# A minibinder for the helix and strand surface of an antibiotic biosynthesis monooxygenase

The surface covered by this binder lay on an antibiotic biosynthesis monooxygenase from Pseudomonadota. It comprised a helical region, where a phenylalanine sat among glutamines and positively charged side chains, and a neighbouring strand with backbone groups available for hydrogen bonding. All structures and outcomes described here were computed, and none was verified by experiment.

Target sequence: MIVVVGSALILDGRGEEALALSLDHVRRSRAEPGCMSHFVHHDAENPRRLVFVEEWQDLPALQMHFQVPESRKFAKALASLCDGRPSMQVYESETVDPFRQSDHTR

Starting binder, 90 residues: GIEIDLGKDSVIIIVNDKSDGGFRADIRAEKSDAEYFSTEKWHYVLKEKYLVLIFYDEDDPDLADLIVMESDGGNVSQYFFTIPRSSVKQ

In the starting design, binder strands 5 to 7 faced the helical residues F66, Q67, R72 and K76 of the target. Binder strand 8 and the loop before it ran along target residues M88 to V90. Below, all edits are in the binder, and residues belong to the binder unless marked as the target's.

## The binder's sheet and its margins

The first design carried Y44M, replacing a strand 5 tyrosine that rested against target Q67. The modelled interaction was essentially unchanged. Methionine lay against the same glutamine, suggesting that this contact did not need an aromatic ring. The start remained the best design so far.

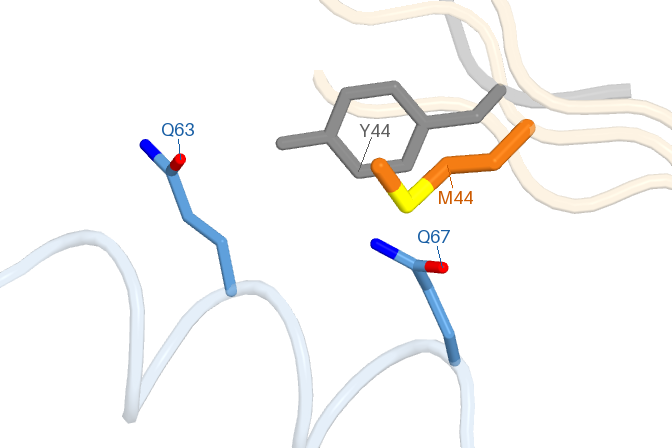
Y44M beside target Q63 and Q67, with the old side chain in gray, the new one in orange and target residues in blue. The close-ups each come from a single predicted structure, whose polar contacts are dashed; the text goes by what most predictions agree on, which may be fewer bonds.

In F55V/E58K/V76P, the original F55 on strand 6 leaned on target R72, and loop residue E58 grazed target K73. V76 on strand 8 met target M88 through both its side chain and a backbone hydrogen bond. The variant was a poorer predicted binder and could not be placed reliably on the target. Proline lacks an amide hydrogen and may have disrupted strand pairing, although the other edits could also have contributed.

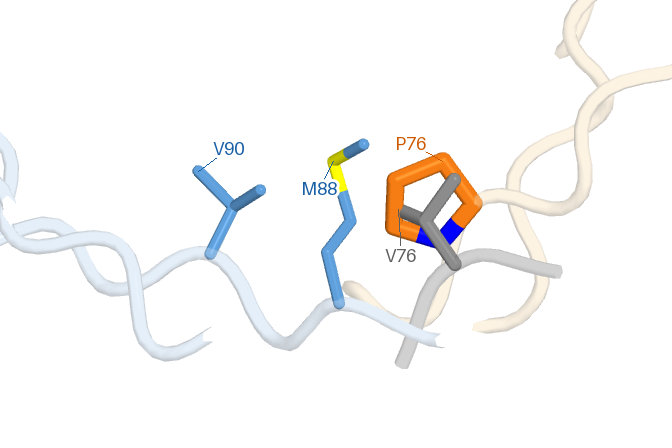
V76P with target M88 and V90.

N16E/L46M changed a strand 2 asparagine with no consistent target contact and a strand 5 leucine at the fringe of target Q63. Predicted binding stayed about level, and neither edit was kept. M46 settled against that glutamine and E16 remained uninvolved, while the G73 backbone lost its hydrogen bond to target Q89.

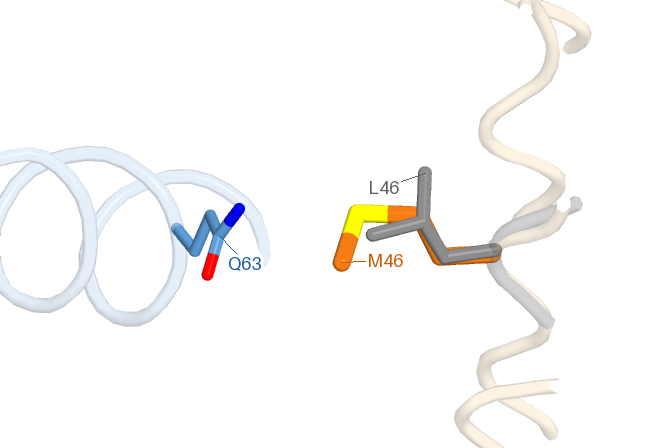
L46M next to target Q63.

S77F/T82W placed large rings on strand 8, where S77 had brushed target R85 and P86 and T82 had no regular partner. This design was neither a better nor a poorer predicted binder, and was set aside. F77 reached target S87 and W82 reached target K76, but the bond from G73 to target Q89 disappeared. Extra contact along this strand evidently did not guarantee a gain.

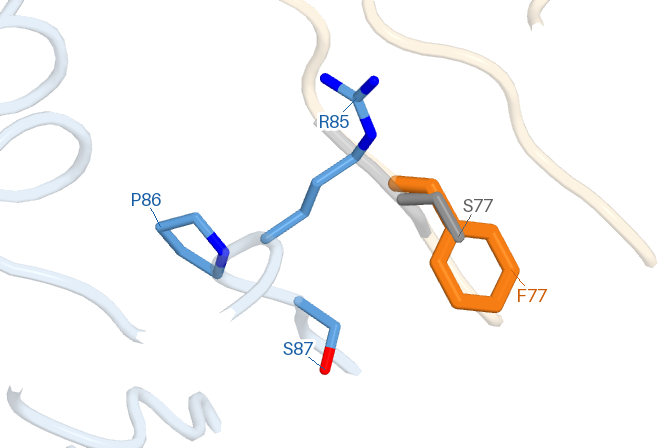
S77F alongside target R85, P86 and S87.

## Opposite the target's basic side chains

L46R/E58G/D65H altered two light contacts, L46 with target Q63 and E58 with target K73, along with the strand 7 aspartate that formed a salt bridge to target K76. The edits were predicted to destabilize the complex, and no dependable binding arrangement emerged. Removing two negative charges and adding a positive one probably suited this basic surface poorly.

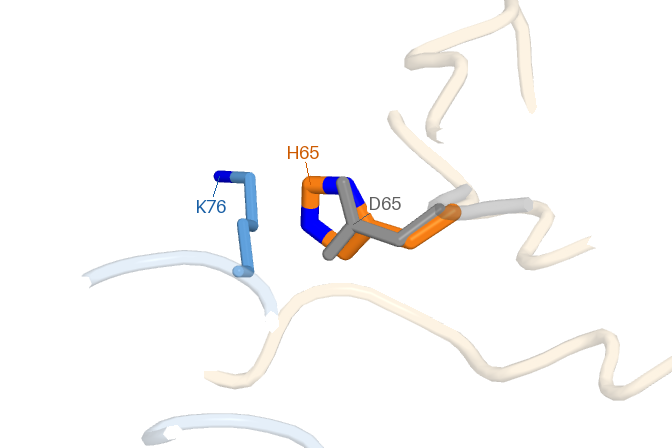
D65H opposite target K76.

F55W/Y79E replaced two aromatic residues that lay against arginines, F55 on target R72 and Y79 on target R85. The modelled interaction held about steady. W55 kept its partner, E79 added a salt bridge to target R85, and F23 also met that arginine, while G73 lost its bond to target Q89. The new charge pair brought no net benefit in this combination, and the start was retained.

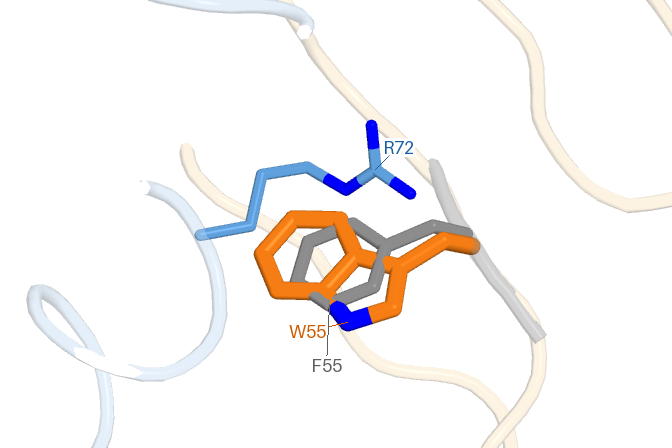
F55W with target R72.

## Around target F66 and Q67

L51M/L53F exchanged two leucines on strand 6, of which L51 touched target F66 and L53 touched target R72. The result was a better predicted binder and became the best design so far. M51 stayed on target F66, while F53 spanned target F66, Q67 and R72. The broader ring plausibly filled the space between these side chains more fully, though neither edit was tested alone.

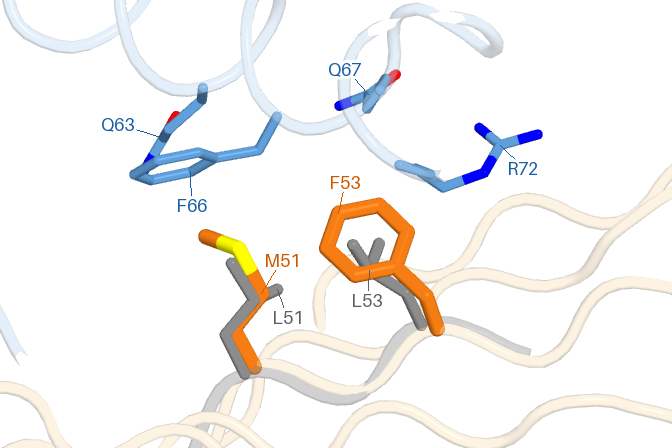
L53F and L51M among target Q63, F66, Q67 and R72.

Built on that design, F37K/Y44M/F55W changed F37 on strand 4, which had no lasting target contact, Y44, now only skimming target Q67, and F55, still against target R72. The modelled interaction got stronger, and all three edits were carried forward. K37 lightly contacted target M64 and Q67, M44 and W55 kept their predecessors' contacts, and I67 came against target R72. Lysine may have suited the polar rim better than phenylalanine, but the other two edits, previously seen in neutral designs, could have acted differently beside M51 and F53.

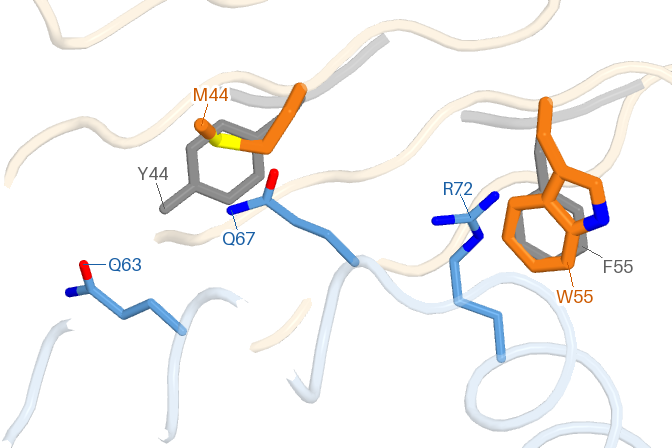
F55W and Y44M with target Q63, Q67 and R72.

M51W/G74F/F80W enlarged three interface residues. M51 lay against target Q63 and F66, the backbone of loop residue G74 bonded to target Q89 and V90, and F80 on strand 8 covered target A75, K76 and A79. This was a far poorer predicted binder, with no trustworthy placement on the target. Crowding at one or more of these sites was a likely cause.

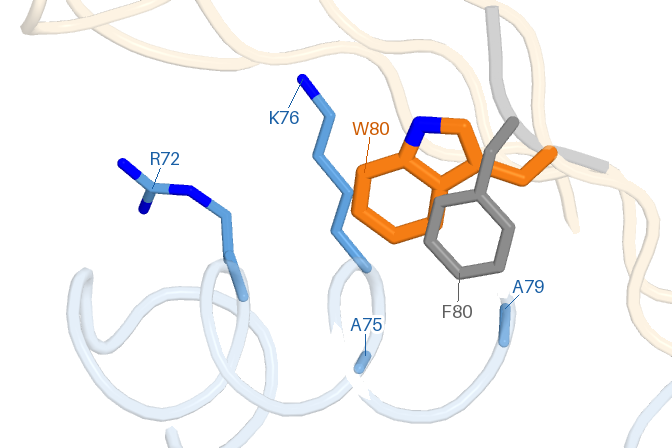
F80W facing target R72, A75, K76 and A79.

## Outlying positions, the helical face and the strand edge

N16E was next made alone, at the strand 2 position that still had no steady partner on the target. It was predicted to destabilize the complex greatly and was dropped. E16 made no regular contact either, although N75 lost a hydrogen bond to target Q89. The contacts did not explain so large an effect from an edit tolerated earlier alongside L46M.

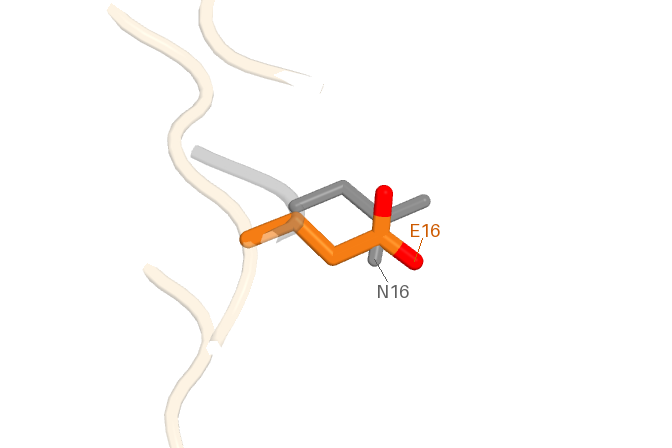
N16E, with no target residue near enough to be drawn.

L46K/F53S/E58K replaced the leucine bordering target Q63, the ring spanning target F66, Q67 and R72, and a glutamate that by now formed a salt bridge with target K73. The modelled interaction got weaker. S53 and K58 both lost steady contact with the target. New hydrogen bonds joined K46 to target Q63 and T82 to target K76, while W55 met target P69 and D65 paired with target R72. These gains apparently could not offset the missing ring and reversed charge.

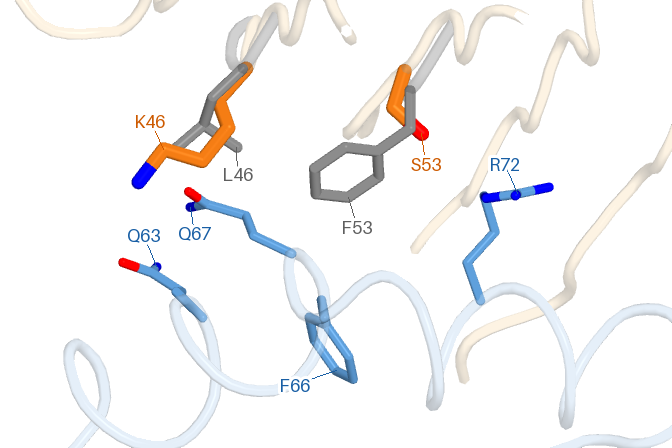
F53S and L46K near target Q63, F66, Q67 and R72.

E58I/G74A edited two loops, at the glutamate paired with target K73 and the glycine bonded to target Q89 and V90. It gave a poorer predicted binder than the best design so far. The salt bridge vanished, as did the backbone bonds from position 74 to target V90 and from G73 to target Q89, although A74 still bonded to that glutamine. Glycine allows backbone angles that alanine disfavours, so a distorted loop may have added to the cost of the lost charge.

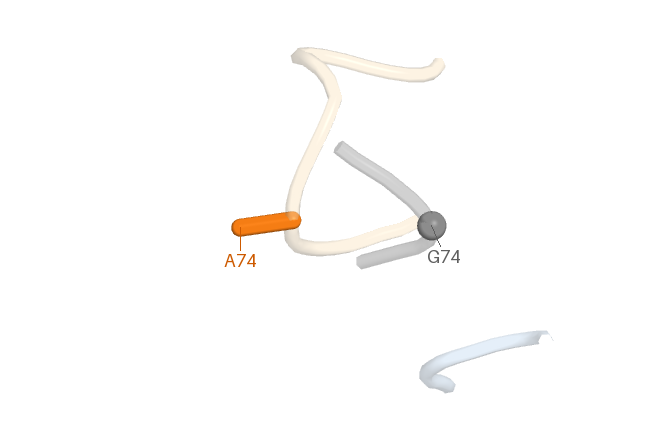
G74A, with the old binder laid onto the new pose and no target residue close enough to be drawn.

N75S shortened a strand 8 residue that hydrogen bonded to target Q89. The predicted stability of the complex hardly moved, and asparagine was retained. Serine made only glancing contact with target M88 and Q89, which suggested that the original hydrogen bond contributed little.

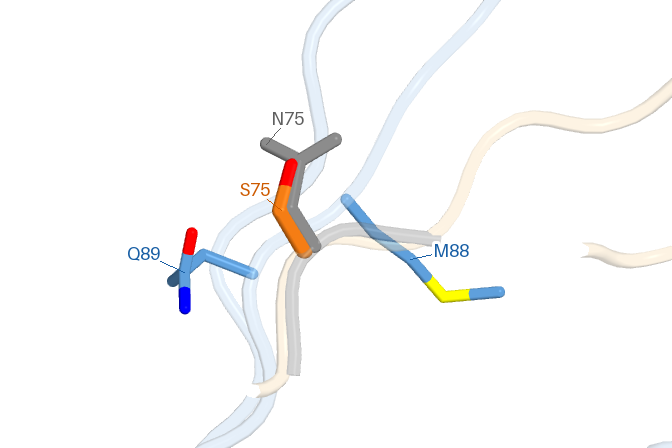
N75S beside target M88 and Q89.

## Target R72 and the neighbouring nonpolar patch

W55Q put a polar amide in place of the tryptophan lying against target R72. This single edit was predicted to stabilize the complex and was carried forward. Q55 hydrogen bonded to the arginine, and W42 and M44 closed against target Q67. With F53 and I67 already touching target R72, a polar partner for its charged end was probably more useful than another ring.

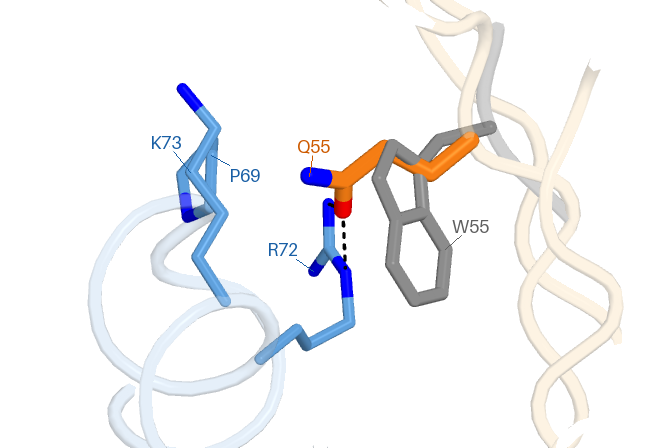
W55Q with target P69, R72 and K73.

Q55D/V76L then changed that hydrogen-bonding glutamine together with the strand 8 valine paired with target M88. The modelled interaction became much stronger, making this the best design so far. D55 formed a salt bridge with target R72. L76 preserved both the backbone bond and the side-chain contact with target M88, and also reached target F66. K37 and M51 came against target Q67 as W42 left it. Better charge matching and leucine's longer nonpolar reach were both plausible causes, and their shares could not be separated.

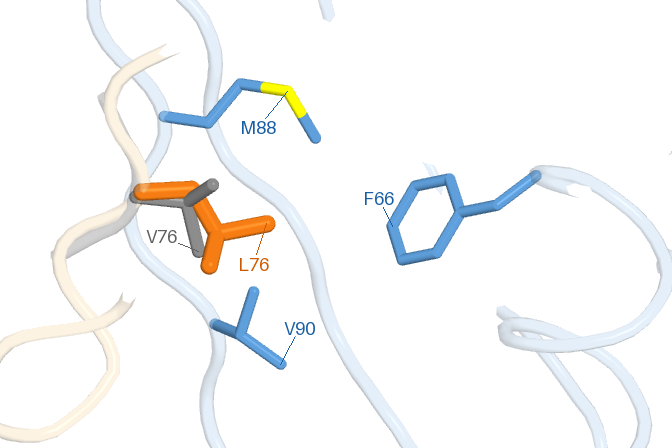
V76L with target F66, M88 and V90.

M51S/D55Y replaced the methionine resting on target F66 and Q67 and the aspartate paired with target R72. The variant was a much poorer predicted binder, and its position on the target was uncertain. Serine was probably too small and polar to cover the phenylalanine, while tyrosine restored bulk at position 55 and could not form the salt bridge.

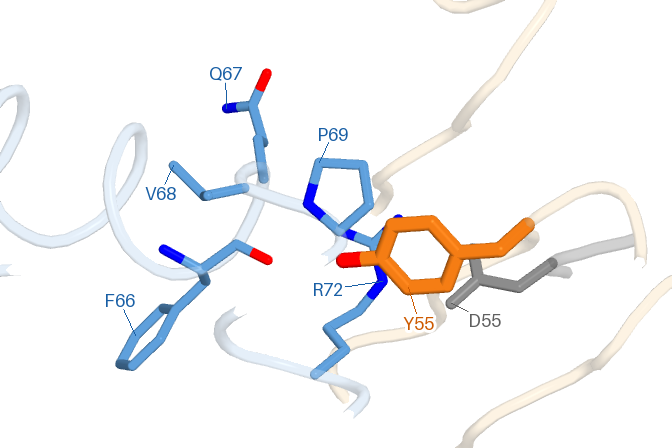
D55Y, with the variant laid onto the earlier design's pose, near target F66, Q67, V68, P69 and R72.

D20Y/M51K changed a loop aspartate that formed a salt bridge with target R85, as well as the methionine on target F66 and Q67. The pair was predicted to destabilize the complex severely. Neither new residue held a steady target contact, and K37 and M44 lost their hold on target Q67. Burying a lysine against phenylalanine was likely unfavourable, though the lost salt bridge may also have mattered.

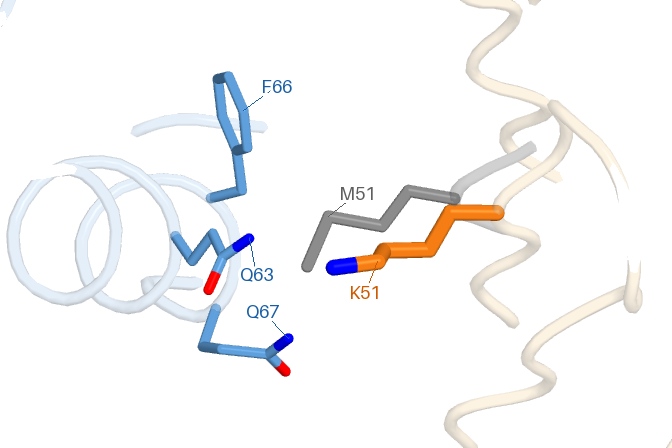
M51K opposite target Q63, F66 and Q67.

## The interface as a whole

The best design overall was the one produced by Q55D/V76L. It differed from the start by F37K/Y44M/L51M/L53F/F55D/V76L and was a far better predicted binder.

Final binder sequence: GIEIDLGKDSVIIIVNDKSDGGFRADIRAEKSDAEYKSTEKWHMVLKEKYMVFIDYDEDDPDLADLIVMESDGGNLSQYFFTIPRSSVKQ

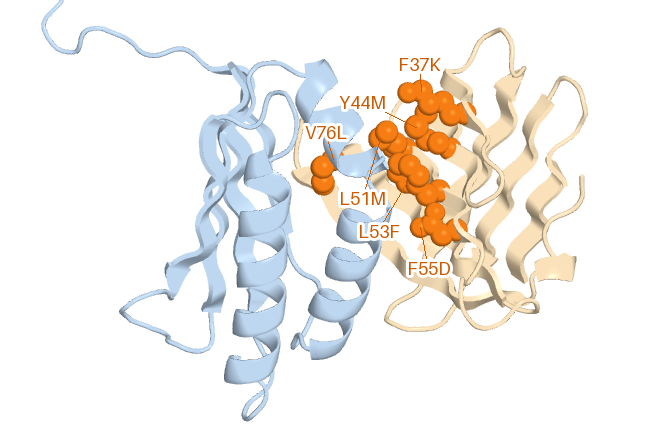
The whole final complex, with the target in pale blue, the binder in pale orange and side chains that differ from the start as orange spheres.

The predictions favored a nonpolar centre around target F66, built from M51, F53, M69 and L76, with F80 covering target A75, K76 and A79. Around it they favored acidic partners for the target's basic residues: D55 for target R72, E58 for target K73, D65 for target K76 and D20 for target R85. K37 and M44 met target Q67, while the backbones of G73, G74 and L76 held the target strand. The clearest evidence for a preferred interface side chain came from position 55, where glutamine alone improved on tryptophan. Most other preferences were inferred from combined edits.

The predictions disfavored designs that removed those acidic partners, put a small polar, charged or very bulky residue at position 51, or shrank F53. They also disfavored designs that replaced G74 or put proline at position 76, as well as N16E alone, for unclear reasons. Overall, they favored a binder with closely fitted nonpolar side chains at its centre, negative charges opposite the target's positive ones and an undisturbed backbone along the target strand.